Q: The target is a bacterial DNA-binding prophage protein: MGLTKDFRQTVQARAARDPAFRRALFQEAVQTLLQGDIDAGRAAIRDYINATLGFEKLSAALGRPQKSLMRMFGPGGNPTAENLLGVIGVLQVKTGVHLEVRAVADAA

The starting design is a 74-residue minibinder: SDREEVEELERLTREISRNAPDPADRLTAFKARAYIRLFKEHKANGDEELAAEAAKYMRKARFYAEEILERLAQ

Computed backbone of the complex, before any changes:
């Protein structure tokens, strides 16, 4: 935990100051969810929220209690698809990142 | 080379994502891949100083990825 905690703090600091890294982090978080790793993907979205607008501003933007959103992305959370995707939608607007999905065949 | 470093880190992070039972370790793999994406973007844009900076963070991420895989192999 100590080594991964140190790396986590480095990632948070970089995301706070670097828009290109924020974009990369968000893309990877959503890709993780799409690959079916919901637990890691939710944790990645939590880290993205904490590095950008924070849960207080997210709560205001969604009109949902802050604690409910924090549980959604915390250990043991089980958000509905509607809630998870709704948060992802608001994050795009509020953080200025527009995601587009591109399907690629396994290339030779 | 940078290409070889990227390919190796992609391999390590994929192995962690597939095999690590702890979501925190899989999150570390996710963060490493974010640095790979940043590096590739800067290289594509010709931003050599920014790409080199991203590569430094990729190498730091590789250290953590290797630590995770060593722990899993115990």
């Amino acid at each position: 935990m100590g080594l991964t905690k140190d790396f986590r703090q480095t990632v948070q600091a970089r995301a706070a100051r670097d828009p290109a890294f924020r974009r990369a982090l968000f893309q990877e978080a959503v890709q993780t969810l799409l690959q079916g790793d919901i637990d890691a993907g939710r944790a990645a979205i939590r880290d993205y929220i904490n590095a950008t607008l924070g849960f207080e501003k997210l709560s205001a933007a969604l009109g949902r209690p802050q604690k409910s959103l924090m549980r959604m992305f915390g250990p043991g959370g089980n958000p509905t698809a509607e809630n998870l995707l709704g948060v992802i939608g608001v994050l795009q607007v509020k953080t200025g990142v527009h995601l587009e999905v591109r399907a690629v065949a396994d290339a030779a | 080379s940078d290409r070889e470093e990227v390919e190796e880190l992609e391999r390590l992070t994929r192995e962690i994502s597939r095999n690590a039972p702890d979501p925190a370790d899989r999150l570390t793999a996710f963060k490493a891949r974010a640095y790979i994406r940043l590096f590739k973007e800067h290289k594509a844009n010709g931003d050599e100083e920014l790409a080199a900076e991203a590569a430094k963070y990729m190498r730091k991420a590789r250290f953590y990825a290797e630590e995770i895989l060593e722990r899993l192999a115990q």

How does it sit on the target?

A: Its second helix lies across a largely helical surface, meeting nonpolar target residues such as Phe7, Phe21 and Leu25 and forming salt bridges with the target's Glu28, Asp37 and Asp47. Its third helix covers the target's N-terminal region. All structures and outcomes here come from computation, not measurement.

Q: What does Tyr35Phe do in the binder's second helix?

A: Predicted affinity rises sharply, and this variant becomes the parent, the design that further changes are built on and compared with. Both rings rest against the target's Phe7, Val11 and Phe21, so shedding the hydroxyl probably suits this nonpolar patch. Binder Glu53 also gains a salt bridge to target Arg17, and binder Lys60 a hydrogen bond to target Thr10.

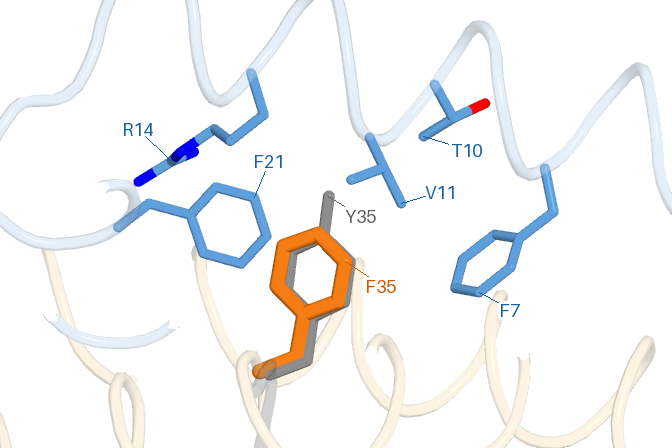
Tyr35Phe, with the old side chain gray, the new one orange, and target Phe7, Thr10, Val11, Arg14 and Phe21 blue. These views use one predicted model apiece and draw its polar contacts as dashes; some don't hold up in repeat predictions, and the text doesn't count them.

Q: And Glu5Asp, in the first helix?

A: Predicted binding is essentially unchanged, so the parent stays. Neither acidic side chain makes lasting contact with the target.

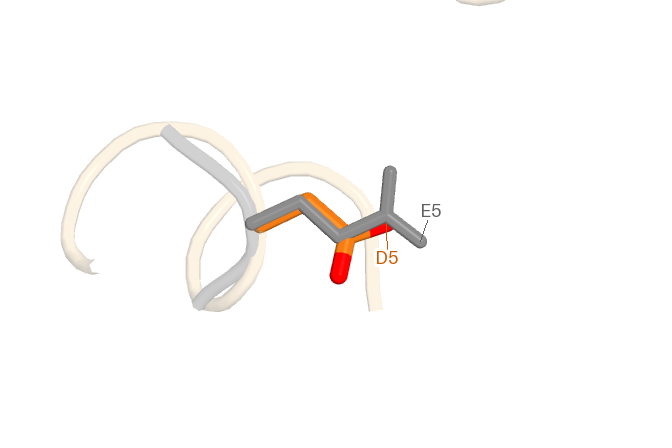
Glu5Asp, with no target residue near enough to show.

Q: What about Ala34Leu, in the second helix?

A: It is strongly disfavored by the calculation and is dropped. Alanine nestles against the target's Phe21, Ala24 and Leu25. Leucine may be too large for that space, but the variant cannot be placed reliably, so its contacts are unknown.

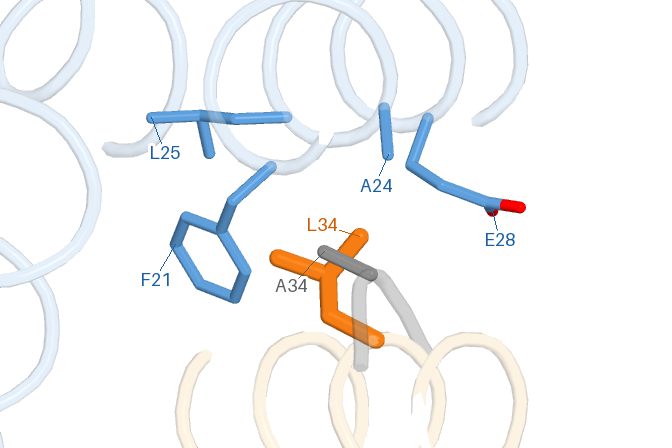
Ala34Leu beside target Phe21, Ala24, Leu25 and Glu28.

Q: How does Phe35Leu fare?

A: Predicted affinity falls steeply, and Phe35 stays. Leucine still meets the target's Phe7 and Phe21 but misses Val11, and binder Lys60 loses its hydrogen bond to target Thr10. Leucine's shape may fit this patch less well than the flat ring.

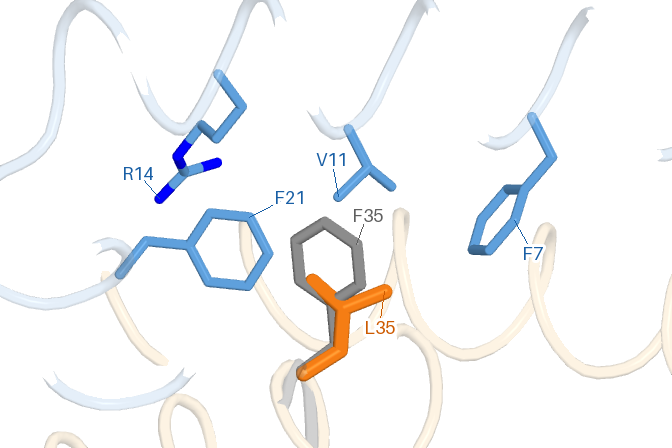
Phe35Leu with target Phe7, Val11, Arg14 and Phe21.

Q: What happens with Thr28Tyr, also in the second helix?

A: This step is predicted to destabilize the complex and is not kept. Tyrosine preserves threonine's contact with target Phe7, and adds packing against target Thr4 and a hydrogen bond to its backbone. Those gains don't explain the result, though accommodating the bulky ring may have a cost.

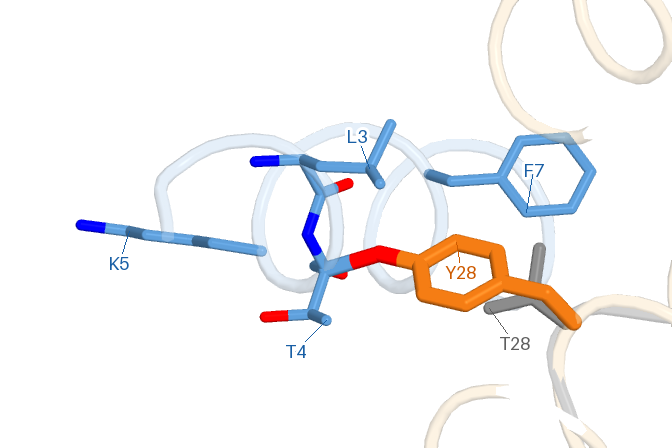
Thr28Tyr near target Leu3, Thr4, Lys5 and Phe7.

Q: And Phe35Met?

A: Predicted binding is greatly reduced, so the parent stands. Methionine holds the target's Phe7 and Phe21 and loses Val11, while binder Ala34 picks up target Glu28. A flexible chain is plausibly a poor substitute for a rigid ring here.

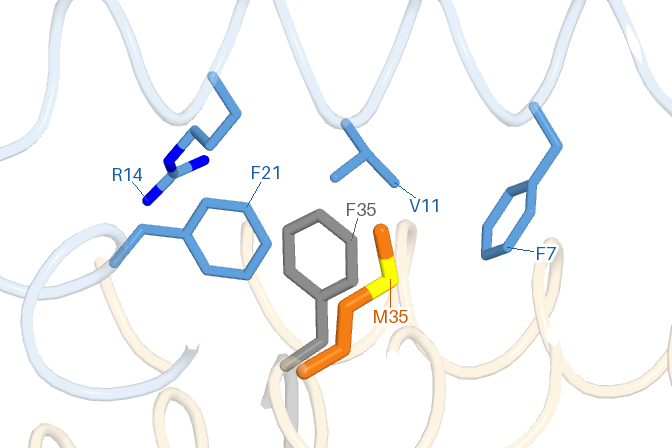
Phe35Met among target Phe7, Val11, Arg14 and Phe21.

Q: What does Arg26Lys do, early in the second helix?

A: It leaves predicted affinity about level and is not adopted. Lysine keeps the salt bridge to target Asp37, while its packing shifts from that residue to target Ala40. Binder Pro23 loses touch with target Asp39. Either positive side chain seems to serve.

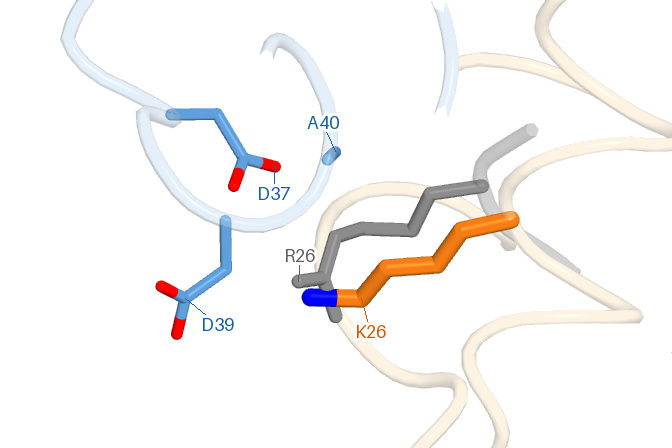
Arg26Lys beside target Asp37, Asp39 and Ala40.

Q: And Arg33Met, further along that helix?

A: The calculation disfavors it, and Arg33 remains. Both side chains lie against target Glu28, but neutral methionine cannot form arginine's salt bridge to it, which suggests that the charge pairing matters.

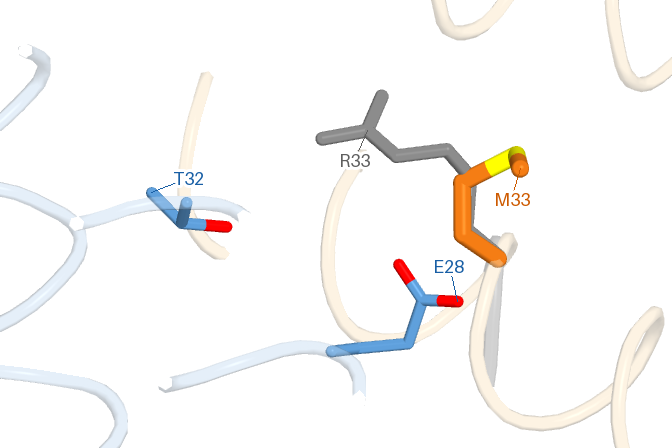
Arg33Met with target Glu28 and Thr32.

Q: What comes of Ala54Ile, in the third helix?

A: Predicted binding is improved, and Ile54 joins the parent. Alanine has no persistent target contact, and isoleucine only grazes target Arg14. So light a touch hardly explains the gain; the larger side chain might help the binder's own helices pack together.

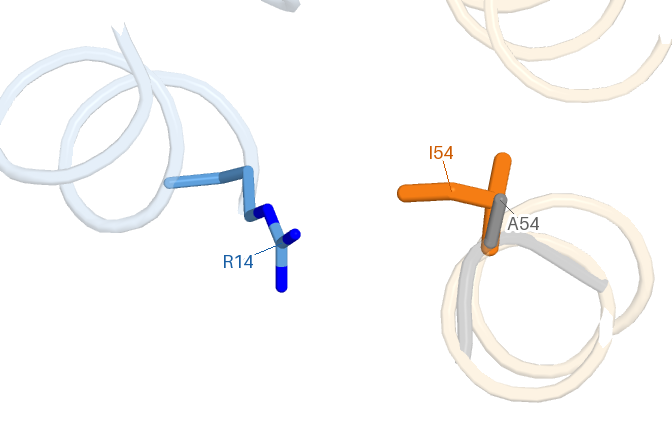
Ala54Ile near target Arg14.

Q: How about Pro23Thr, at the start of the second helix?

A: This change is predicted to stabilize the complex and is carried forward. Proline leans on target Asp39, whereas threonine meets target Ala40 at this step. Removing proline's backbone constraint may let the end of the helix settle more comfortably.

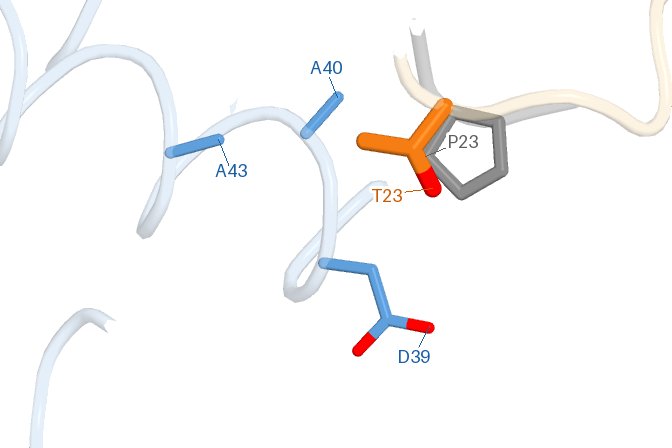
Pro23Thr beside target Asp39, Ala40 and Ala43.

Q: And Phe30Val, in the same helix?

A: Predicted affinity rises, making this the new parent. Phenylalanine touches the target's Leu25, Glu28, Ala29 and Ala44; valine keeps Glu28 and adds Thr32. Binder Lys60 also loses a salt bridge to target Asp6 and its hydrogen bond to target Thr10. The contacts alone don't account for the gain, but a smaller side chain may relieve crowding.

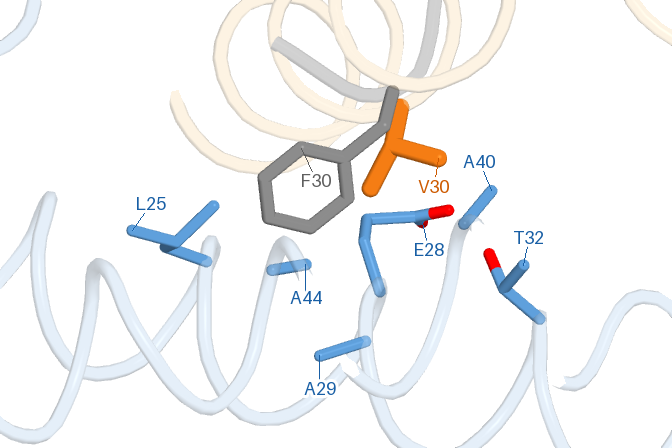
Phe30Val with target Leu25, Glu28, Ala29, Thr32, Ala40 and Ala44.

Q: What is the effect of Ala34Tyr?

A: It is predicted to destabilize the complex severely, so Ala34 stays. In this parent, alanine contacts the target's Phe21, Ala24, Leu25 and Glu28, while tyrosine retains only Leu25 and Glu28. Binder Tyr57 loses its hold on target Arg14 and Arg17, although binder Lys60 regains its bridge to target Asp6. Together with the leucine result, this suggests that bulk here disturbs how the helix sits.

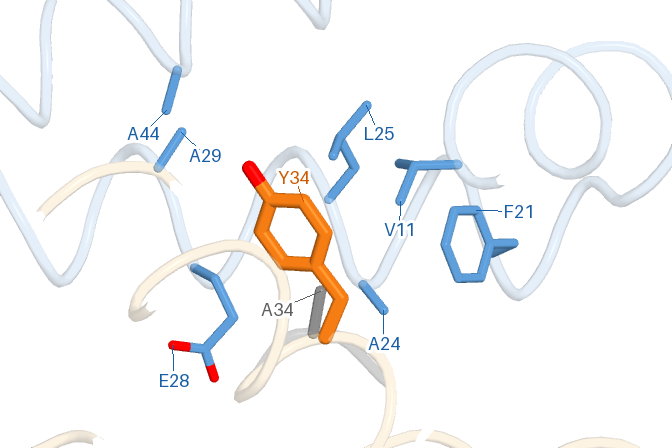
Ala34Tyr amid target residues including Phe21, Ala24, Leu25 and Glu28.

Q: What about Val30Thr?

A: Predicted binding is about the same, and the parent keeps valine. Threonine has a similar shape, still rests on target Glu28, and replaces packing against target Thr32 with a hydrogen bond. That bond may just repay the cost of taking a hydroxyl out of water.

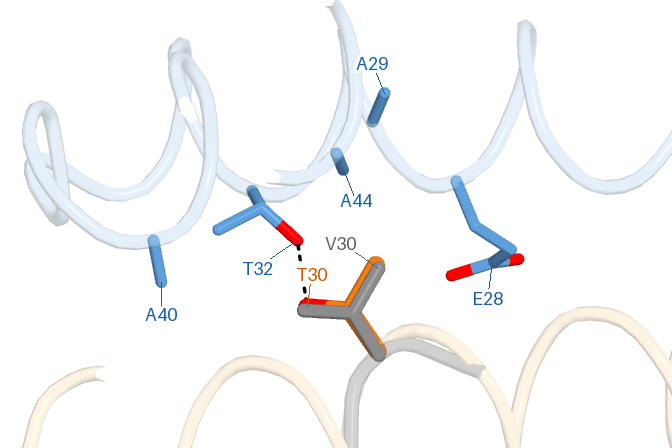
Val30Thr near target Glu28, Ala29, Thr32, Ala40 and Ala44.

Q: And next door, Lys31His?

A: The calculation has no clear preference, so Lys31 remains. Both residues pack against the target's Phe7 and Val11, and a hydrogen bond replaces the salt bridge to target Asp47. Binder Leu27 and Ile68 gain contacts with target Arg8 and Thr4, respectively. Retaining both the packing and a polar link may be enough.

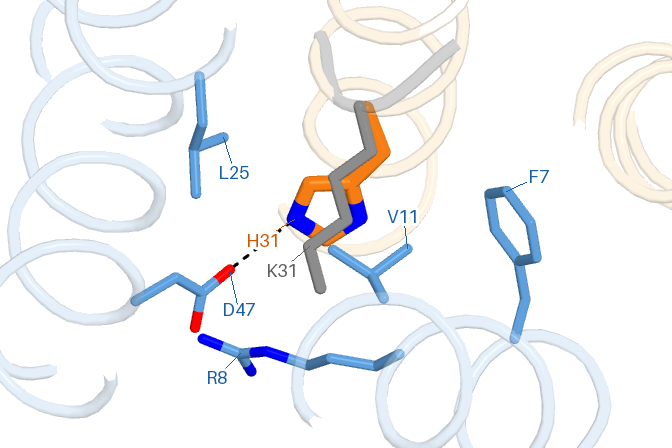
Lys31His with target Phe7, Arg8, Val11, Leu25 and Asp47.

Q: How does Phe35Ile turn out?

A: Predicted affinity barely moves, and Phe35 is retained. Isoleucine keeps the target's Phe7 and Phe21 but loses Val11. Binder Ala34 also leaves target Phe21, and binder Tyr57 loses its hydrogen bond to target Arg17. Since leucine and methionine miss Val11 too, that loss alone cannot explain their large penalties. Isoleucine's branching near the backbone may fit better, or this parent, altered at positions 23, 30 and 54, may be more tolerant.

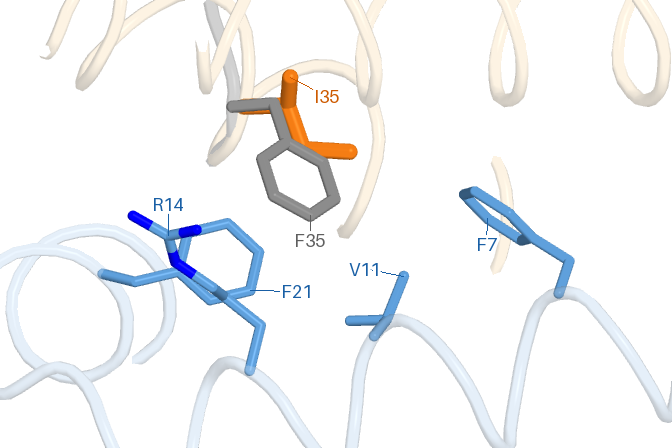
Phe35Ile beside target Phe7, Val11, Arg14 and Phe21.

Q: What does Tyr64Val do in the third helix?

A: It leaves predicted binding largely unchanged and is not kept. Tyrosine lies against the target's Leu3, Thr4 and Phe7 and hydrogen-bonds to the backbone of Leu3 and Phe7. Valine preserves only the packing with Leu3 and Phe7, so those bonds appear dispensable.

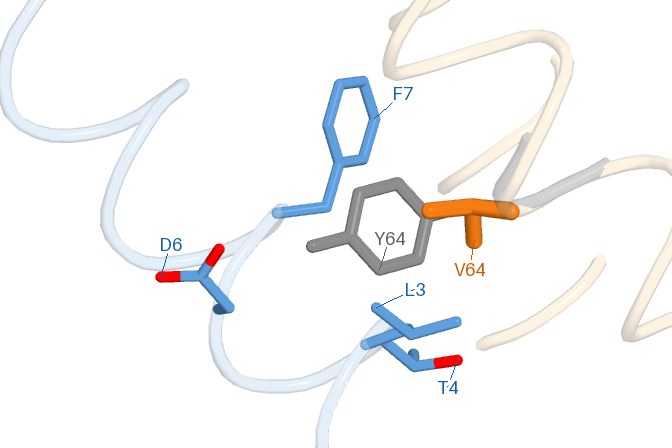
Tyr64Val with target Leu3, Thr4, Asp6 and Phe7.

Q: And Glu67Arg, a turn further on?

A: The charge reversal is neither favored nor disfavored by the calculation, and Glu67 stays. Glutamate hydrogen-bonds to target Thr4, while arginine finds no regular partner on the target. This peripheral bond probably contributes little.

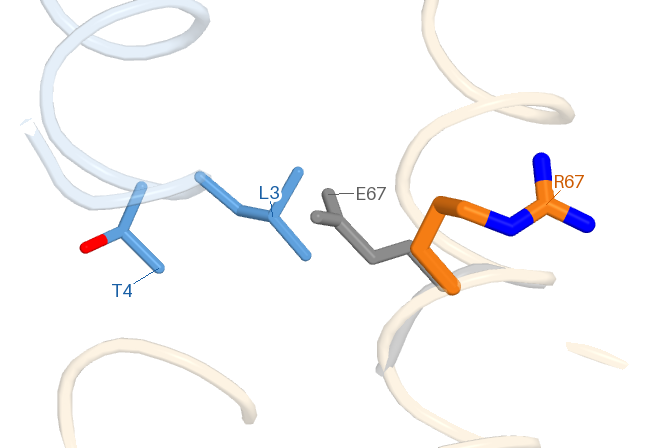
Glu67Arg near target Leu3 and Thr4.

Q: What about Tyr64Trp?

A: Predicted affinity holds roughly steady, leaving the parent as it is. Tryptophan gives up target Leu3 and the backbone hydrogen bonds, still covers target Thr4 and Phe7, and hydrogen-bonds to Thr4. Target Arg8 gains a salt bridge with binder Asp25 and hydrogen bonds with binder Thr28 and the backbone of binder Ala24. The gains and losses may cancel.

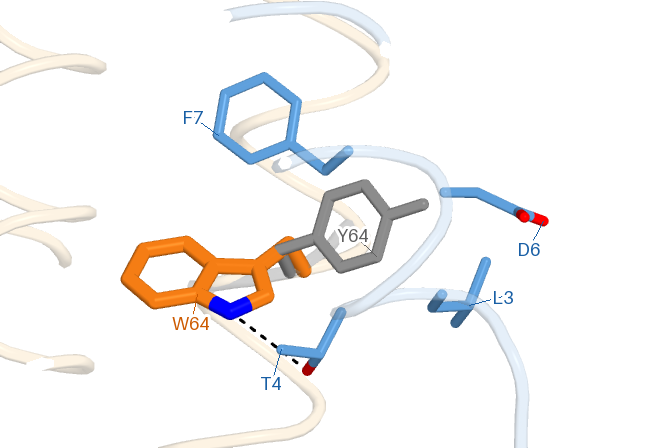
Tyr64Trp beside target Leu3, Thr4, Asp6 and Phe7.

Q: Which design comes out best overall?

A: The one combining Tyr35Phe, Ala54Ile, Pro23Thr and Phe30Val: SDREEVEELERLTREISRNAPDTADRLTAVKARAFIRLFKEHKANGDEELAAEIAKYMRKARFYAEEILERLAQ

Its predicted binding is greatly improved over the start, and its interface is modelled with confidence. Its Thr23 rests on target Asp39, so the earlier shift to Ala40 is a doubtful explanation for that change's benefit.

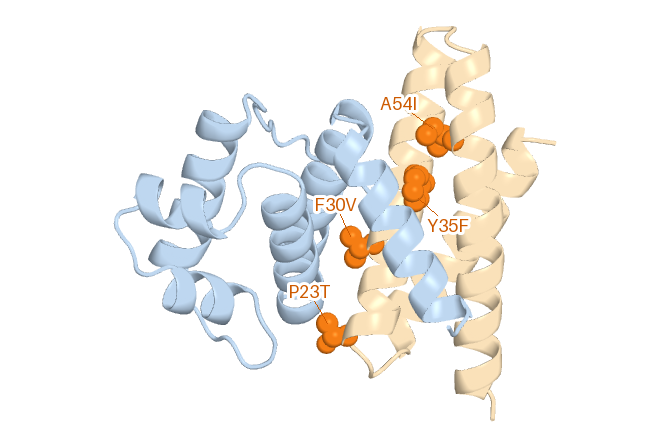
The final complex, with the target pale blue, the binder pale orange and side chains that differ from the start as orange spheres.

Q: What does this target want from a binder?

A: The predictions favor a closely fitting nonpolar center on the binder's second helix. That means phenylalanine at 35 against the target's Phe7, Val11 and Phe21, with isoleucine comparable in the final parent; little alanine at 34; and compact valine or threonine at 30.

Around that center, they favor binder Arg33 paired with target Glu28, and accept arginine or lysine at 26 for target Asp37 and lysine or histidine at 31 for target Asp47. Threonine is preferred to proline at 23 and isoleucine to alanine at 54, while 64 and 67 tolerate the substitutions tried.

They argue against bulk at 34, tyrosine at 28, phenylalanine at 30, methionine at 33, and tyrosine, leucine or methionine at 35. On this surface, a side chain's fit seems to matter more to predicted affinity than how many contacts it adds.